# Shaping a nanobody against the sulfur carrier ThiS

A phenylalanine on a β strand near the C terminus is the landmark of this site on ThiS, a sulfur carrier protein from Rheinheimera. Aliphatic side chains and a few polar residues surround it, and the binder is a nanobody (VHH).

Target sequence: MSEKIDIYLNGDRLQVAVGIDLQQLQQQFAADQQVAIALNTEIMPRRCWPERVLQARDQVLIFNLVAGG

Starting nanobody: EVQLVESGGGLVQPGGSLRLSCTTSTSILRFISIGWYRQAPGKQRELVASIDIDDNTNYADSMKGRFTISRDNARNTVFLEMNNLTTEDTAVYYCNAVQNFVGKPEQNYWGQGTQVTVSS

All structures and outcomes here are model predictions, so experiments could show something different. Numbering is sequential along each chain and follows no antibody scheme.

At the start, the nanobody's CDR3 runs along the strand carrying that phenylalanine, ThiS F63. Binder N100 and V102 pair backbone to backbone with ThiS N64 and I62, while binder K104 forms a salt bridge with ThiS D12. CDR1 and CDR2 pack against ThiS T41, I43, F63 and L65.

Each candidate is built on, and compared with, the best design so far, called the template. Mutations always refer to the nanobody.

## 1. F101→T

In CDR3, F101 packs against ThiS N10, L61 and F63. With threonine there, predicted affinity decreases and the template stays.

The model cannot place T101 with confidence. A short, partly polar side chain probably cannot cover the hydrophobic strand surface as the ring does.

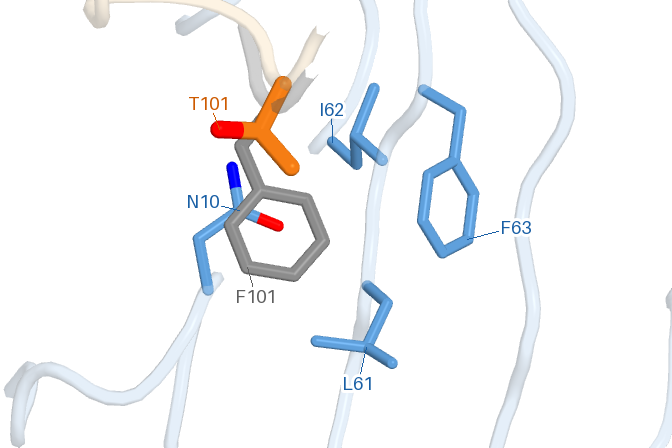
F101→T beside ThiS N10, L61, I62 and F63, with the old side chain in gray, the new one in orange and target residues in blue. These views use one predicted model apiece and draw its polar contacts as dashes; only those that persist from model to model count as bonds in the text.

## 2. N100→R

N100, also in CDR3, meets the target through backbone hydrogen bonding with ThiS N64. The modelled interface improves with arginine, and this candidate becomes the template.

R100 keeps the pairing and adds packing on ThiS N64, V66 and A67. No salt bridge appears, so the benefit may come from a long, flexible side chain lying along the target while its charged tip stays solvated.

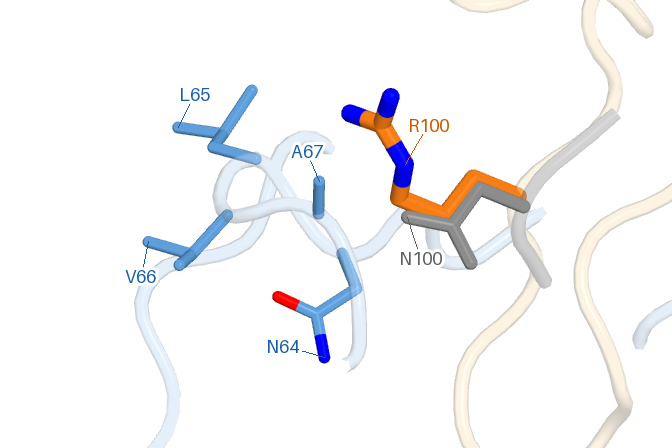
N100→R with ThiS N64, L65, V66 and A67.

## 3. D54→Y

D54 sits in CDR2 and has no steady contact with the target. Tyrosine is favored by the calculation and is carried forward.

Y54 packs on ThiS A36 and I43. An aromatic ring plausibly suits this nonpolar patch better than a small carboxylate that is costly to strip of water.

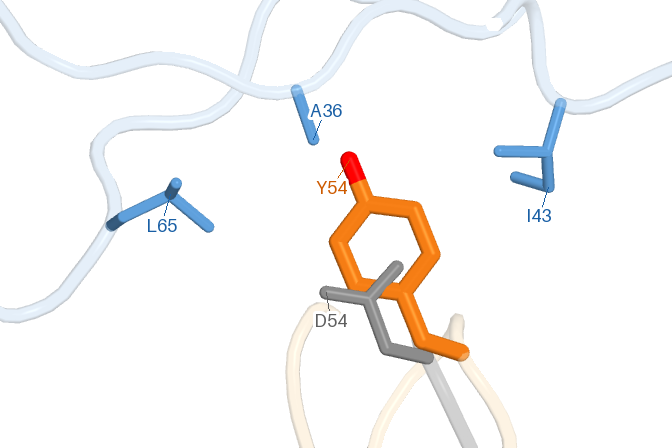
D54→Y with ThiS A36, I43 and L65.

## 4. R100→V

R100 hydrogen-bonds to the backbone of ThiS N64 and rests on N64 and V66. Predicted binding is much weaker with valine, so arginine stays.

No reliable pose emerges for V100. Lost reach is unlikely to be the whole story, since the short asparagine is tolerated. A branched, purely nonpolar side chain may fit poorly here.

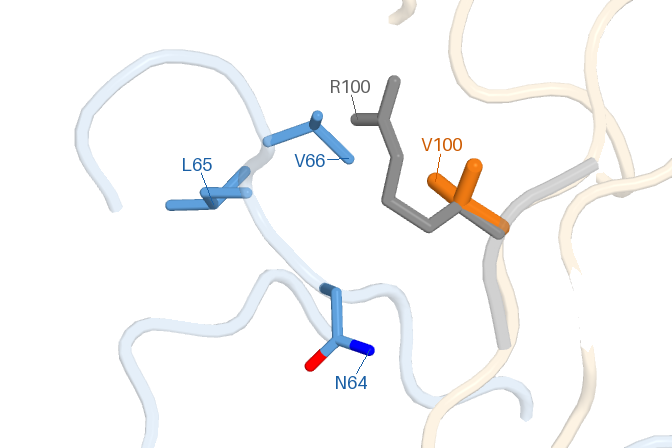
R100→V with ThiS N64, L65 and V66.

## 5. I32→W

I32 in CDR1 leans on ThiS F63. The tryptophan candidate is disfavored by the calculation and is dropped.

W32 finds no steady contact, and the nanobody shifts. Binder R30 and F31 now engage ThiS T41, with F31 also reaching I43, but L29 leaves T41 and both R100 and V102 lose contacts with ThiS N64. The indole seems too bulky for the original arrangement.

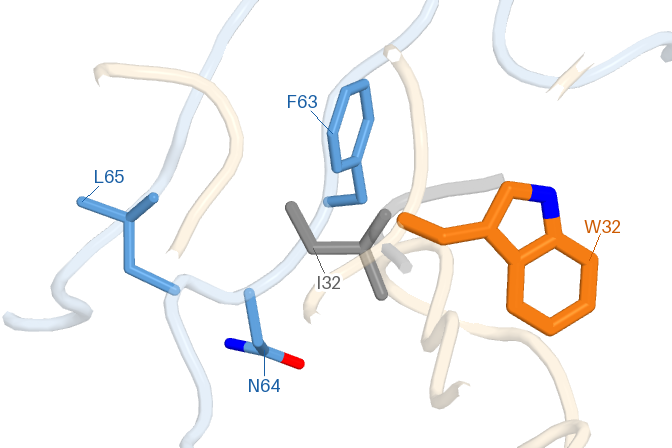
I32→W with ThiS F63, N64 and L65.

## 6. I32→S/D55→G/R100→G

I32 touches ThiS F63, D55 in CDR2 has no steady partner, and R100 bonds to ThiS N64 while packing on N64 and V66. Together these mutations are expected to reduce affinity sharply, and none is kept.

S32 still touches F63, and G55 remains out of contact. G100 keeps backbone bonding to N64 but has no side chain to pack. New contacts from binder D52 and Y54 do not compensate. Lost packing and glycine's flexibility are plausible costs, though the mutations cannot be separated.

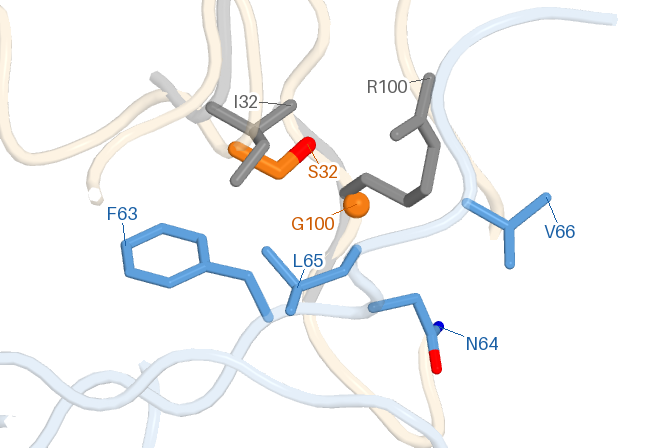
R100→G and I32→S with ThiS F63, N64, L65 and V66.

## 7. L29→S/I53→L

L29 in CDR1 rests on ThiS T41, and I53 in CDR2 on ThiS I43 and F63. Predicted affinity increases, making this the new template.

S29 still touches T41. L53 keeps both partners and reaches ThiS A36, which binder Y54 gives up. Serine may suit the polar threonine, and leucine's shape may suit the hydrophobic patch, but neither is tested alone.

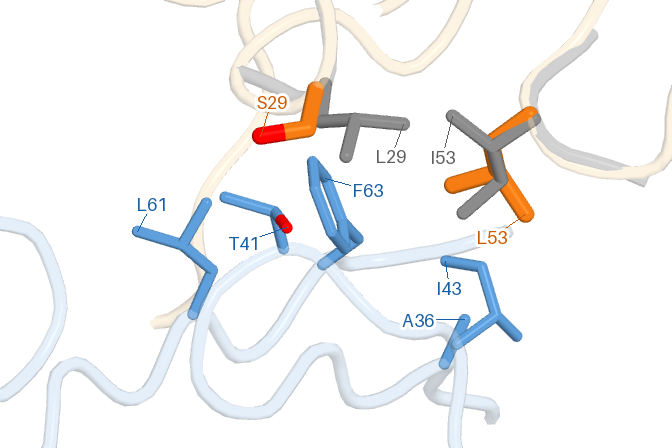
I53→L and L29→S with ThiS A36, T41, I43, L61 and F63.

## 8. V102→N

V102 in CDR3 packs on ThiS A30, I62 and N64, and its backbone bonds to N10 and I62. The modelled interface deteriorates badly with asparagine, so the template holds.

The position of N102 is uncertain. Valine favors strand geometry and buries well, whereas asparagine is a poorer strand former and would bring a polar amide against nonpolar neighbours. Either could explain the loss.

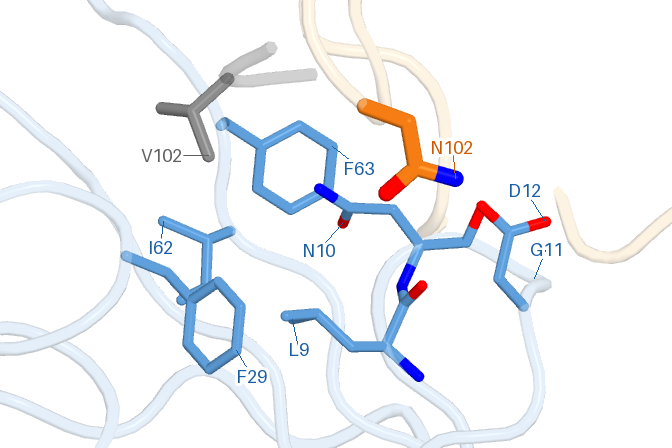
V102→N, laid onto the template's pose, with ThiS L9, N10, G11, D12, F29, I62 and F63.

## 9. S29→L/N108→Q

S29 touches ThiS T41, while N108 in CDR3 makes no steady contact. The calculation disfavors this pair, and it is set aside.

L29 again packs on T41 and Q108 stays off the target, but binder L53 loses ThiS A36. This hints that a small residue at 29 helps CDR2 settle, although an indirect effect of Q108 remains possible.

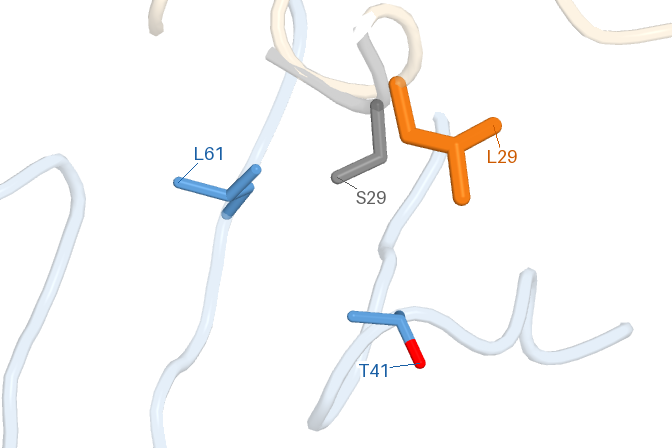
S29→L with ThiS T41 and L61.

## 10. R100→L/E106→T

R100 bonds to the backbone of ThiS N64 and packs on N64 and A67. Further along CDR3, E106 only grazes ThiS A67 and G68. Predicted affinity decreases steeply, leaving the template unchanged.

Neither new residue is placed with confidence. The valine result makes L100 the likelier cause, but T106 may contribute.

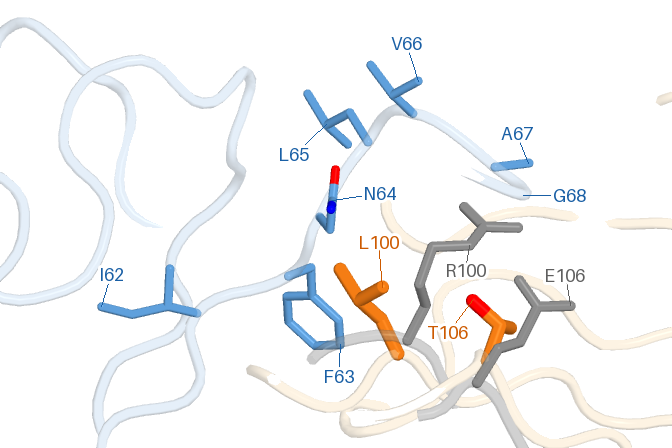
R100→L and E106→T, laid onto the template's pose, with ThiS I62 through G68.

## 11. F31→I/L53→I

F31 in CDR1 brushes ThiS F63, and L53 packs on ThiS A36, I43 and F63. Predicted binding is weaker for this candidate, which is not kept.

I31 is just as marginal, I53 loses A36, and binder I32 loses ThiS L65. Binder Y54 regains A36 and bonds to the backbone of ThiS I37 and M44, so added hydrogen bonds do not guarantee a gain. Leucine may fit position 53 better than isoleucine, though the change at 31 clouds the comparison.

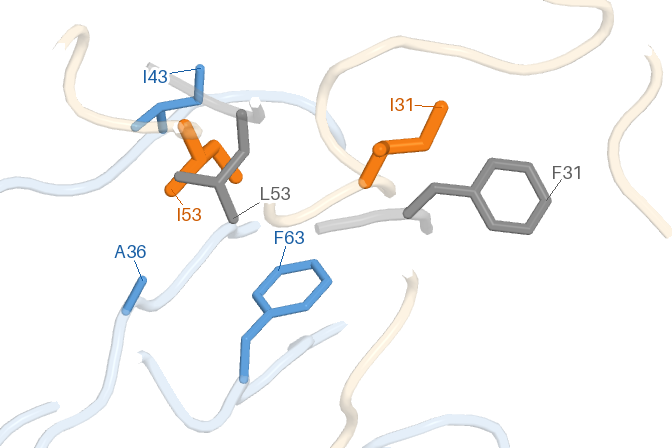
L53→I and F31→I with ThiS A36, I43 and F63.

## 12. I32→A/L53→P/V98→P

I32 packs on ThiS F63 and L65, L53 on ThiS A36, I43 and F63, and V98 in CDR3 has no steady contact. The combination is expected to enhance affinity and becomes the template.

A32 keeps only L65, P53 covers I43, F63 and L65, and P98 stays off the target. Binder S27 takes over packing on ThiS T41, while S29 bonds to the T41 backbone and touches I43. Binder F101 loses F63, and R100 loses a bond to N64 but keeps its backbone pairing.

Smaller side chains may let CDR1 and CDR2 sit closer, and the prolines may stiffen the loops. No single mutation can take the credit.

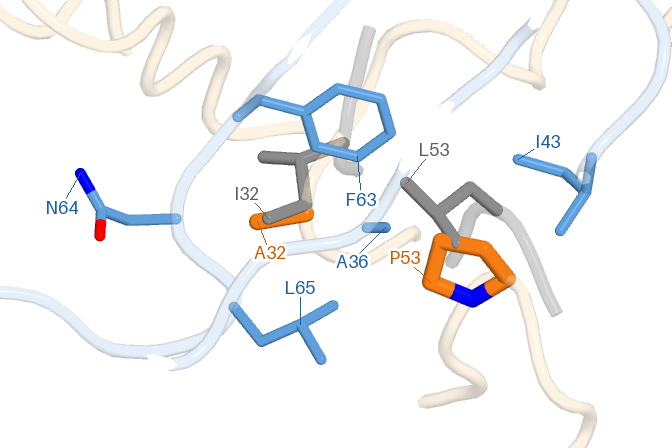
L53→P and I32→A with ThiS A36, I43, F63, N64 and L65.

## 13. A32→L

A32 touches ThiS L65. With leucine, the modelled interface deteriorates markedly, so alanine is retained.

L32 reaches both ThiS F63 and L65, but binder P53 loses both and Y54 loses L65. New contacts from binder S29, R30 and Y54 fail to offset this. Isoleucine is tolerated here in earlier templates, so the likely problem is that leucine competes for the space P53 now uses.

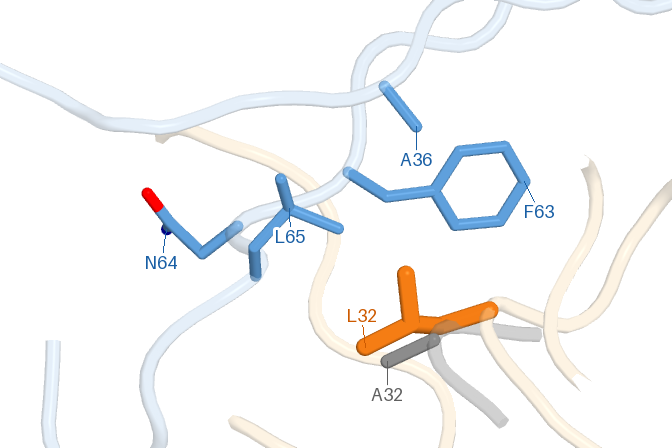
A32→L with ThiS A36, F63, N64 and L65.

## 14. I34→V/N58→K/E106→A

I34 in CDR1, N58 in CDR2 and E106 in CDR3 all lack steady target contacts. Predicted affinity is essentially unchanged, and the template stays.

The replacements also remain out of contact, consistent with positions outside the interface. Binder F101 regains ThiS F63 with no evident benefit.

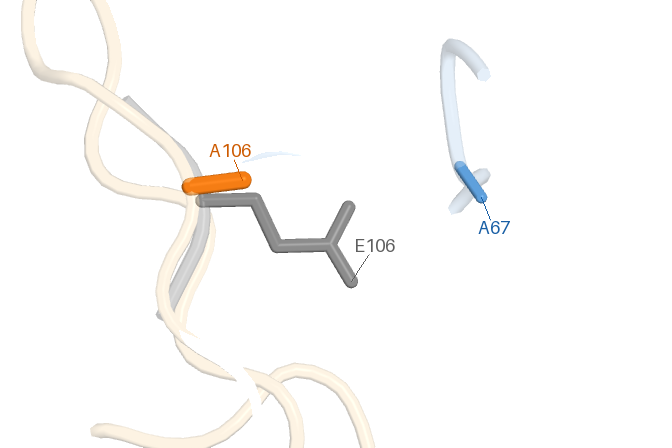
E106→A with ThiS A67.

## 15. R100→L/F101→L/K104→H

R100 pairs with ThiS N64 and packs on N64, V66 and A67. F101 rests on ThiS N10 and L61, and K104 bonds to the N10 backbone and forms the D12 salt bridge. This candidate is strongly disfavored by the calculation and is discarded.

The model gives no dependable placement for the new residues. The arginine's reach, the aromatic ring and a reliable positive charge facing D12 all go at once, so their individual costs are unknown.

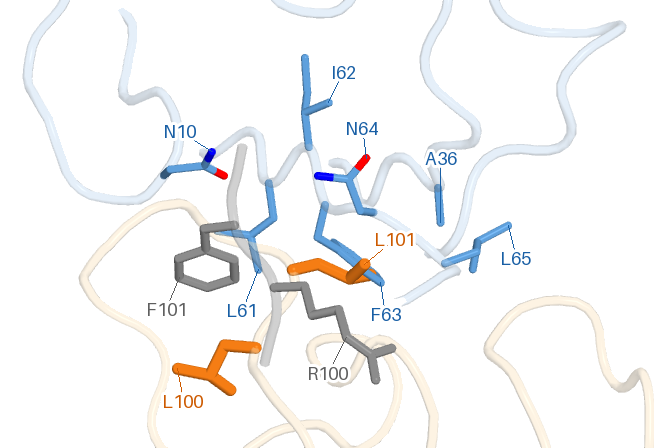
F101→L and R100→L, laid onto the template's pose, with ThiS N10, A36 and L61 through L65.

## 16. S33→N

S33 in CDR1 has no steady partner on the target. Asparagine leaves predicted binding about the same, so serine stays.

N33 just skims ThiS L65, probably too lightly to matter.

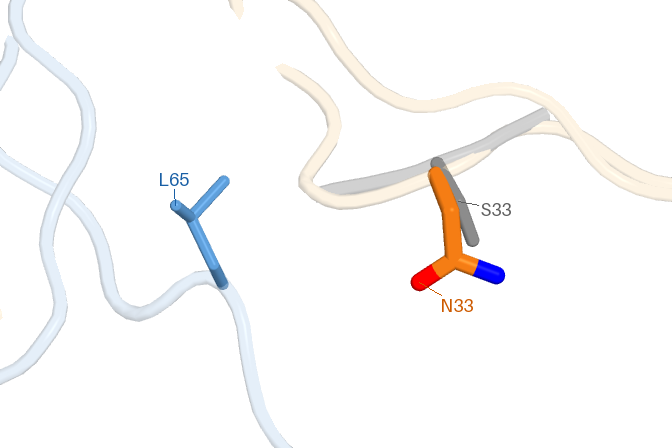
S33→N with ThiS L65.

## The best design and what ThiS asks of a binder

Candidate 12 is the best overall, with a confidently modelled interface and much stronger predicted binding than the start. It carries L29→S/I32→A/I53→P/D54→Y/V98→P/N100→R.

Final nanobody: EVQLVESGGGLVQPGGSLRLSCTTSTSISRFASIGWYRQAPGKQRELVASIDPYDNTNYADSMKGRFTISRDNARNTVFLEMNNLTTEDTAVYYCNAPQRFVGKPEQNYWGQGTQVTVSS

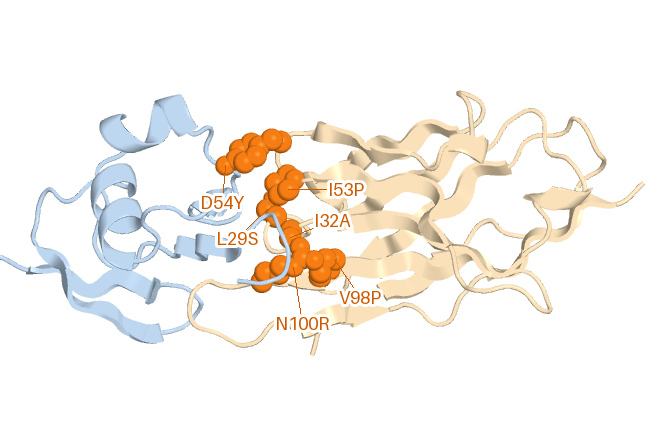
The whole final complex, with ThiS in pale blue, the nanobody in pale orange and side chains that differ from the start as orange spheres.

The predictions favor a CDR3 that pairs its backbone with ThiS I62 and N64. Along it, they favor arginine at binder position 100, lying over ThiS N64, V66 and A67, an aromatic ring at 101 against N10 and L61, and nonpolar valine at 102 against A30 and I62. Binder K104 complements ThiS D12, though it is never mutated alone.

On the hydrophobic patch formed by ThiS A36, I43, F63 and L65, the predictions favor tyrosine at binder 54 and a compact pairing of P53 with A32. Serine at binder 29 suits the T41 edge. The support for these three smaller residues, and for P98, comes largely from combined mutations.

The changes to avoid, according to the calculations, are bulk at binder 32 that crowds its neighbours, a small polar residue at 101 or 102, and valine, or probably leucine or glycine, at 100. The substitutions tried at 33, 34 and 58, and alanine at 106, offer no predicted gain.